# Designing a minibinder against a PadR-like regulator

The target is a PadR-like family transcriptional regulator from Roseobacteraceae.

Target sequence: MRISGRPLEILLFLSNFPQESFAGYSLSKSLGISSGTLYPLLVKLEEAGLLDSQWEDGDPQELGRPRRRYYKVNGQGIAALNEKMRSIHPQFEPVVTGDPVINSVLGAK

Starting binder: QISPYIRHRIEFLVKGAEKSTDAKEHRELVEVLEVALKVFPNYPGLAEKVKAFKAKLPILERIDRANQ

Folding the sequences together gives this model.
């Protein structure tokens, strides 16, 4: 999958919050990307192994609405961003942080 | 609310675009910086820097064509 345009917007946003999961509607609002454009991209990014998703726990009747699907960047998604940077500028060195998701890419080798 | 990880990425791209003399490399840097600006529109100084980098691109493209 090519990491540019809308896919890159999604990965950049999620990587700013690597510990957080977002419902699709929240991503649509935050990024200004319509649902009709966003959801197919989320599917493709997850199929590429760059995002994880899970359904919200709980009974829809208790929630008062359908369950939502939540998305989060994973270590492969972070690695894909690092690879994008190196493809443009080969001396890119990712920074070590206190974030376990970002650091898992560095430690996973 | 910009994480250190994202700040590092943006600053790396900005430094690359400041030094870039290859038209293809410069275009790729600008494309990623434009996306970063769209996601983080209030990133300090980024909008002005992207505008300047975009203005440089036609000049680099003319130089690149002349050297081919």
């Amino acid at each position: 999958m090519r990491i540019s345009g809308r896919p890159l917007e999604i990965l950049l946003f999620l990587s700013n919050f690597p510990q957080e999961s977002f419902a699709g509607y929240s991503l649509s609002k935050s990024l200004g990307i319509s649902s009709g454009t966003l959801y197919p991209l989320l599917v493709k990014l997850e199929e590429a192994g760059l995002l994880d998703s899970q359904w919200e726990d709980g009974d829809p009747q208790e929630l008062g609405r359908p369950r939502r699907r939540y998305y989060k960047v994973n270590g492969q998604g972070i690695a894909a961003l690092n690879e994008k940077m190196r493809s443009i500028h080969p001396q890119f060195e990712p920074v070590v942080t206190g974030d376990p998701v970002i650091n898992s890419v560095l430690g996973a080798k | 609310q910009i994480s250190p990880y994202i700040r590092h990425r943006i600053e790396f791209l900005v430094k690359g675009a400041e030094k870039s003399t290859d038209a293809k490399e410069h275009r790729e840097l600008v494309e990623v910086l434009e996306v970063a600006l769209k996601v983080f529109p209030n990133y300090p100084g980024l909008a002005e820097k992207v505008k300047a980098f975009k203005a440089k691109l036609p000049i680099l493209e003319r130089i690149d064509r002349a050297n081919q």

Every structure and effect here comes from a prediction model, and none has been confirmed by experiment.

## Mutant 1

With I6L/V32A/A36N/K38R, predicted binding is much weaker than for the starting design, our baseline. Binder Val32 rests against target Leu8 and Ile88, whereas alanine only grazes Ile88, and the new Asn36 brings a polar group against target Leu12. Both may spoil hydrophobic packing, though simultaneous substitutions cannot be judged separately.

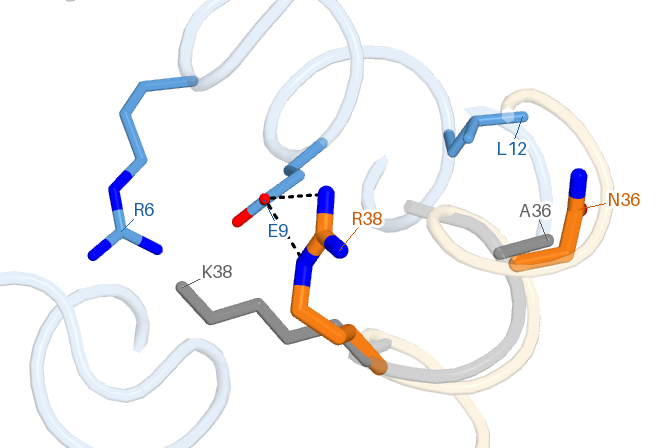
K38R and A36N appear near target Arg6, Glu9 and Leu12, with old side chains gray, new ones orange and target residues blue. Only one of the repeated predictions is pictured each time, with dashes for its possible hydrogen bonds; the text counts only contacts that most of the models share.

## Mutant 2

Q1N/I6L/V39S underperforms badly in silico. Binder Asn1 keeps the backbone hydrogen bond to target Asn16, but Ser39 largely gives up valine's contacts with target Glu9, Phe13 and Leu31. A small polar residue probably suits this mostly greasy patch poorly.

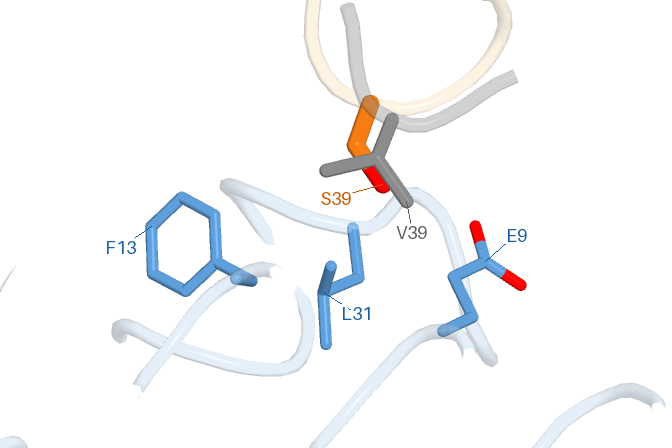
V39S is shown with target Glu9, Phe13 and Leu31.

## Mutant 3

E25W/L29N/F40H is predicted to be neutral, so the baseline stays. In the binder's second helix, Trp25 lies against target Ile88 and His89, and Asn29 hydrogen-bonds to that histidine. Binder Gln1 and Ser3 meanwhile lose their hydrogen bonds to target Asn16, so gains and losses may cancel.

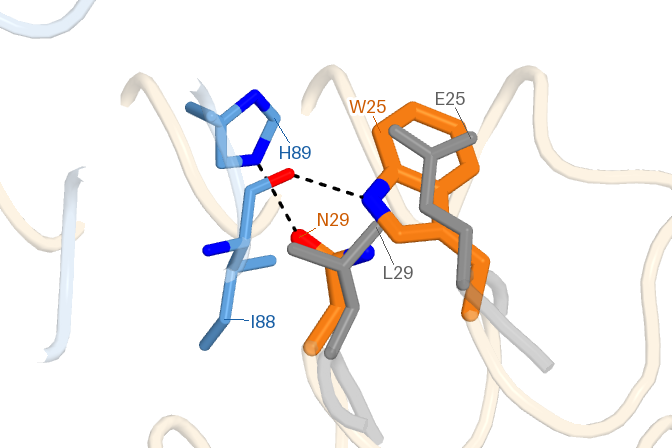
E25W and L29N appear beside target Ile88 and His89.

## Mutant 4

The I2F/Y5W/L13V mutant is far less likely to bind, by the model. Binder positions 2 and 13 keep their contacts. Trp5, in the first helix, still touches target Ser15 and Ile78 but lacks tyrosine's hydrogen bond to target Asn82, which may explain part of the loss.

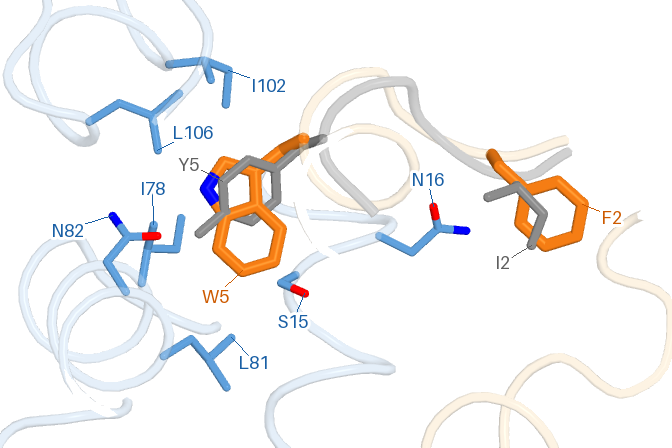
Y5W and I2F are shown with target residues including Asn16, Ile78 and Asn82.

## Mutant 5

I6V/F12V/E28A is predicted to be harmless but is not kept. Binder Val12 loses target Met85 and His89 while retaining Phe92, and Ala28 still reaches target Ile88. Large side chains seem dispensable at both positions.

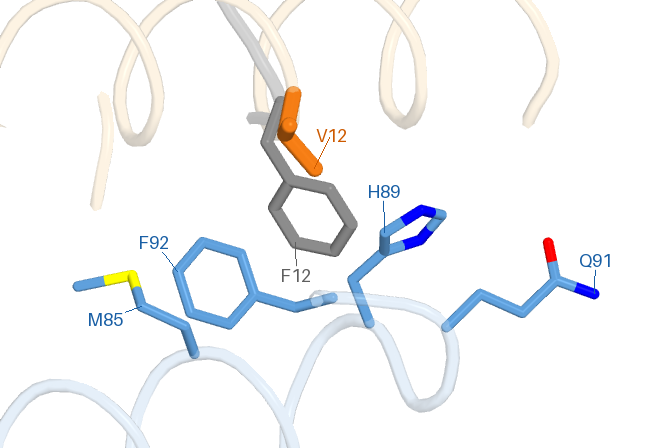
F12V appears with target Met85, His89 and Phe92.

## Mutant 6

Predicted binding is weaker for F12W/L29F/V39I. Binder Trp12 keeps phenylalanine's partners, Phe29 adds target His89, and Ile39 trades target Leu31 for Leu12, which binder Phe40 releases. These contacts offer no clear explanation.

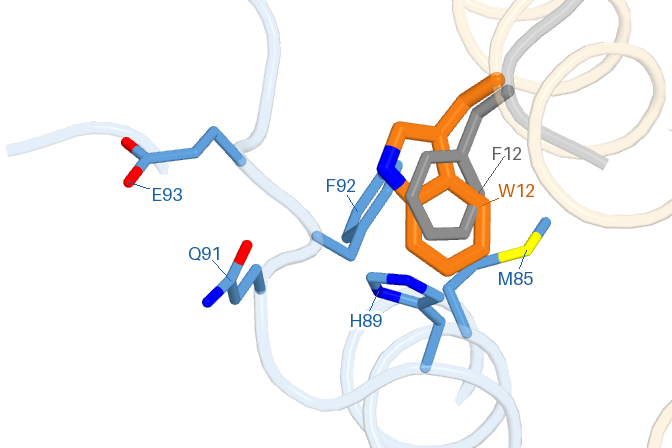
F12W is drawn beside target Met85, His89 and Phe92.

## Mutant 7

I6K/F12Q/V35A/F40I is predicted to be strongly deleterious. The model cannot place this binder reliably, so its contacts are unknown. Putting lysine and glutamine on the first helix's hydrophobic face may hurt, as may trimming binder Val35, which covers target Leu8 and Glu9 in the baseline.

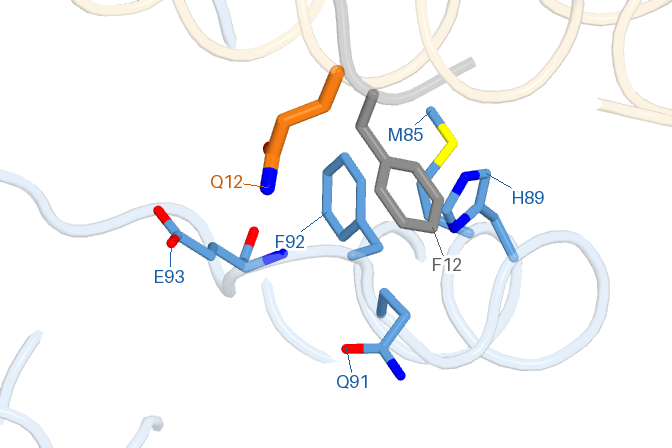
F12Q is shown with target Met85, His89 and Phe92.

## Mutant 8

Y5L/E28W/V35K also underperforms severely in silico, and no dependable complex emerges. Leucine cannot reproduce binder Tyr5's hydrogen bond to target Asn82, and Lys35 would bring a charge beside target Leu8. Either could contribute.

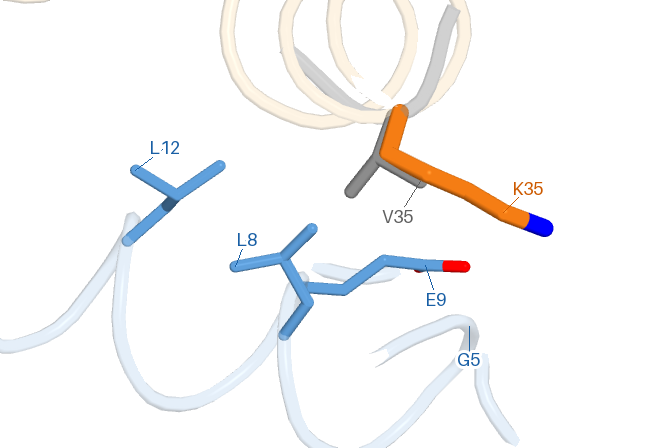
V35K is overlaid on the baseline pose near target Leu8 and Glu9.

## Mutant 9

With Q1H/F12Y/K38R, predicted binding is stronger, and this mutant becomes the baseline. Binder His1 preserves the backbone hydrogen bond to target Asn16, while Tyr12 narrows its packing to target Phe92. Binder Arg38 keeps the salt bridge to target Glu9 and, in this structure, avoids lysine's close approach to target Arg6. Binder Ile6 and Val39 also gain contact with target Leu12. Reduced repulsion or better packing could be responsible.

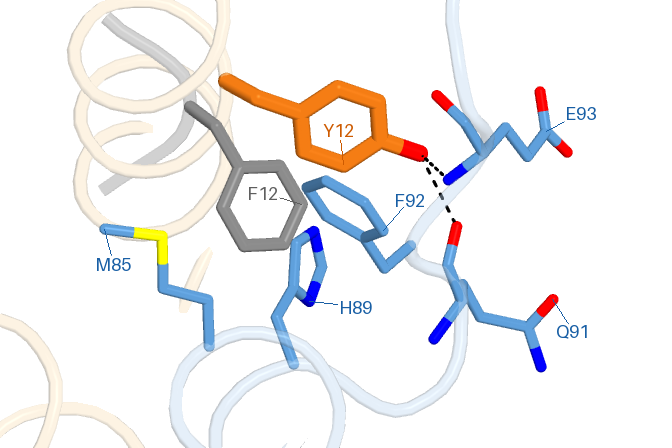
F12Y appears alongside target Met85, His89 and Phe92.

## Mutant 10

I2M/E28G/L29I leaves predicted binding about unchanged and is set aside. Binder Met2 only brushes target Asn16, Gly28 nearly loses target Ile88, and Ile29 shifts to target His89. These positions appear permissive.

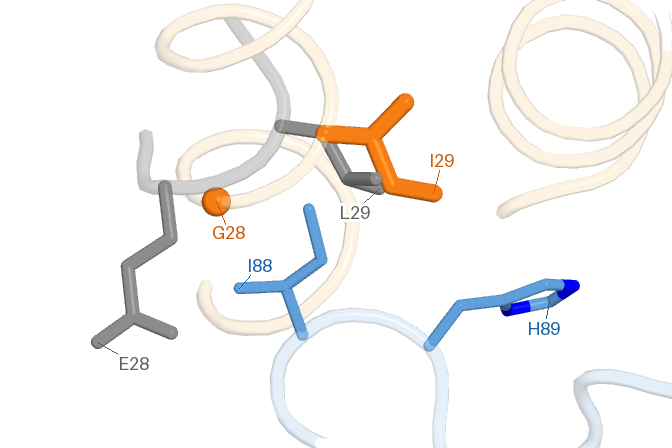
L29I and E28G are drawn with target Ile88 and His89.

## Mutant 11

By the model, P4Y/Y5Q/R38Y is much less likely to bind. Its placement is uncertain, but it removes both the binder's Tyr5 ring and the charge that pairs with target Glu9, two plausible costs.

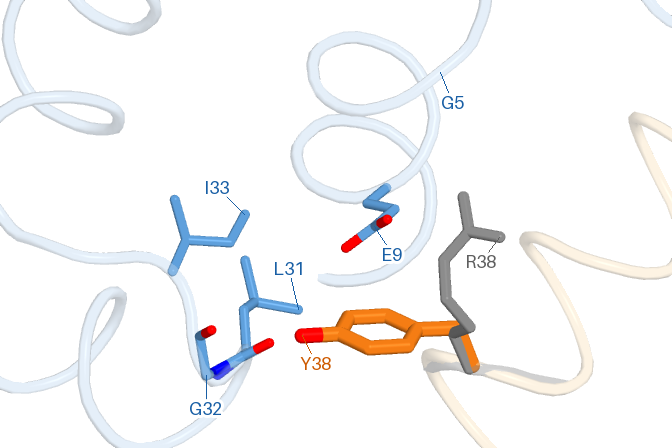
R38Y is superimposed on the baseline pose near target Glu9 and Leu31.

## Mutant 12

Y12F/E28N/L29I roughly matches the baseline in silico and is not adopted. Binder Phe12 spreads across target Met85, His89, Gln91 and Phe92, while Asn28 draws away from target Ile88. Broader contact at one position need not improve the whole design.

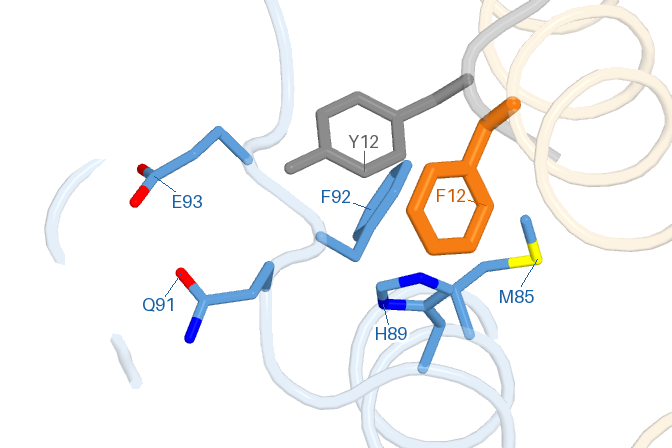
Y12F is shown beside target Met85, His89, Gln91 and Phe92.

## Mutant 13

Y12R/E25Y/V32W is predicted to be very harmful. Yet binder Arg12 retains target Phe92, Tyr25 hydrogen-bonds to target His89, and Trp32 adds target Leu12 and Lys84. The contacts do not account for the drop, although crowding at binder position 32 or a charge at 12 might.

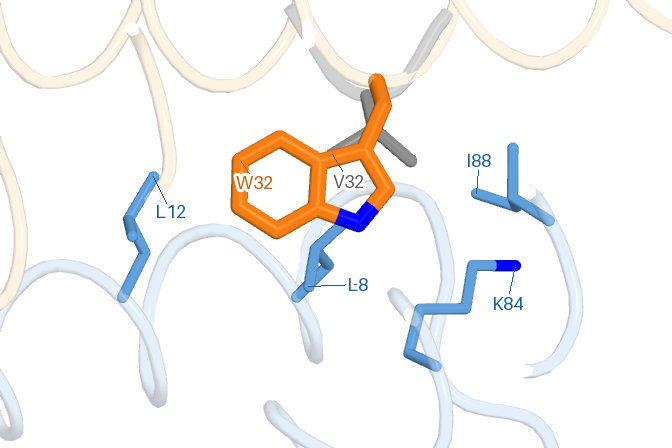
V32W appears among target Leu8, Leu12, Lys84 and Ile88.

## Mutant 14

For E28Q/V32T/F40Y, predicted binding is far weaker. Binder Thr32 exchanges target Leu8 for Met85, and Tyr40 hydrogen-bonds to the backbone of target Leu12 instead of packing against that residue. Alanine, tryptophan and threonine at binder position 32 all accompany large losses, suggesting that both valine's size and its nonpolar character matter.

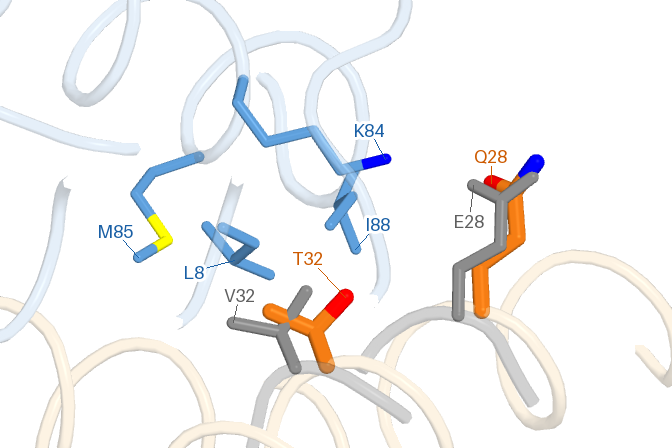
V32T and E28Q are shown with target Leu8, Met85 and Ile88.

## Mutant 15

P4R/Y12F/A36K/F40A is predicted to be highly deleterious, and the model finds no trustworthy arrangement. Binder Phe12 is tolerated in mutant 12, so suspicion falls elsewhere. Ala40 removes a ring that covers target Leu12 and Asn16, and Lys36 would put a charge near the same leucine.

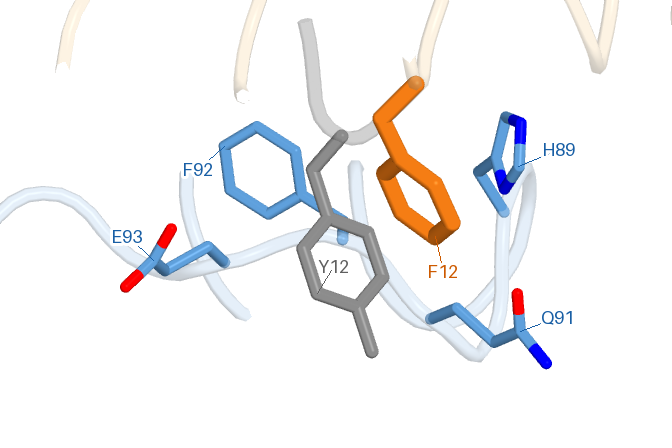
Y12F is drawn with target His89, Gln91 and Phe92.

## Mutant 16

H8N/Y12L/L29M/A66L outperforms the baseline in silico and replaces it. Binder Leu12 holds target Phe92, Met29 moves from target Ile88 to Pro90, and binder Leu13 picks up Ile88. Binder Asn8 loses histidine's contact with target Val95, and Leu66, in the third helix, makes no consistent contact. The source of the gain is unclear.

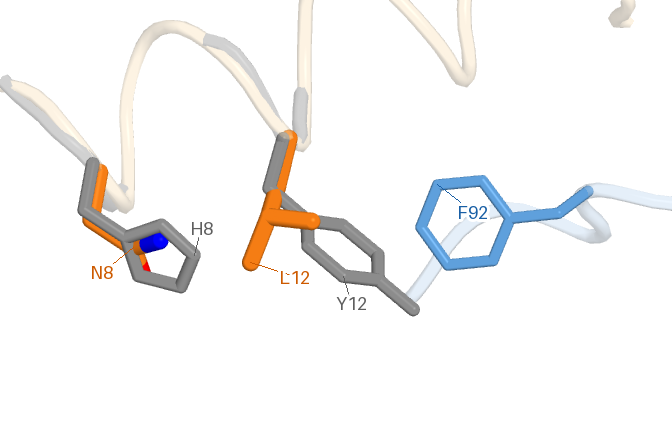
Y12L and H8N appear with target Phe92, the old binder overlaid on the new pose.

## Mutant 17

R9I/L12Y/G16Q is predicted to be beneficial and is carried forward. Binder Ile9 gives up arginine's hydrogen bond to target Asn82 but nestles among target Leu81, Met85 and Phe92, a good chemical match for a nonpolar side chain. Binder Tyr12 and Gln16 both hydrogen-bond to target His89, and Tyr12 also bonds to the backbone of target Phe92. Hydrophobic packing edged by hydrogen bonds plausibly explains the joint gain.

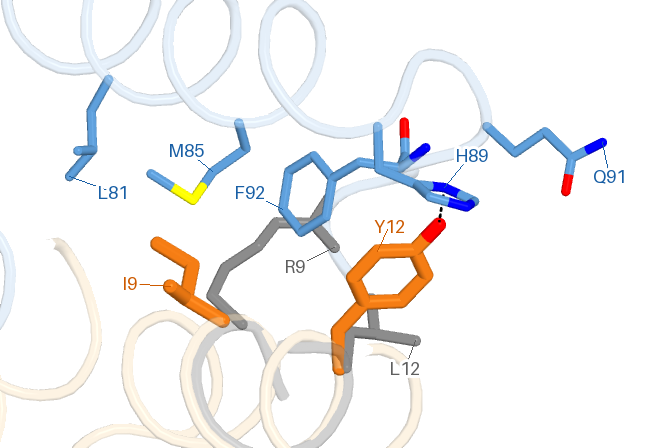
R9I and L12Y appear with target Leu81, Met85, His89 and Phe92, the old binder overlaid on the new pose.

## The resulting design

Mutant 17 is the best overall, with much stronger predicted binding than the start. It carries Q1H/H8N/R9I/F12Y/G16Q/L29M/K38R/A66L.

Final binder: HISPYIRNIIEYLVKQAEKSTDAKEHREMVEVLEVALRVFPNYPGLAEKVKAFKAKLPILERIDRLNQ

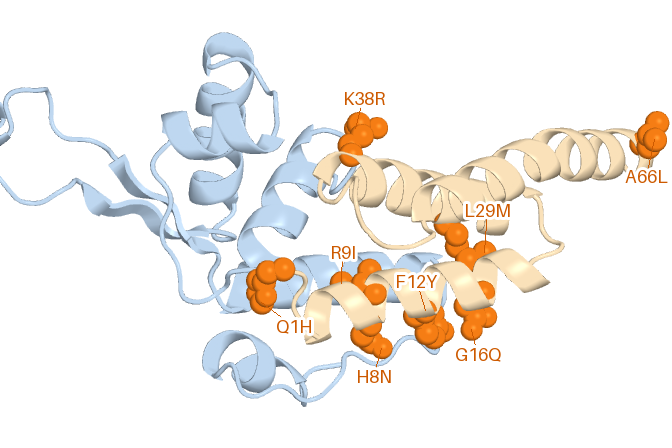
The whole complex shows the target in pale blue and the binder in pale orange, with side chains that differ from the start as orange spheres.

## What this target wants from a binder

Every mutant combines substitutions, so preferences at single positions are inferences. On the binder's first helix, the predictions favor Tyr5, which contacts target Ile78 and hydrogen-bonds to Asn82, and nonpolar residues at 9 and 13 against target Met85. Binder Tyr12 and Gln16 supply hydrogen bonds to target His89, although phenylalanine, leucine and valine also serve at 12 against target Phe92. The binder's N-terminal backbone engages target Asn16.

Along the second helix and the following loop, the predictions favor compact valines at 32, 35 and 39, which together cover target Leu8, Glu9, Phe13 and Leu31. They also favor a positive residue at 38 for target Glu9, and phenylalanine at 40 over target Leu12, with histidine tolerated. Binder positions 28 and 29 accept varied side chains.

The predictions argue against replacing binder Tyr5, resizing the three valines or making them polar, and placing charged or strongly polar residues at binder positions 12 and 36.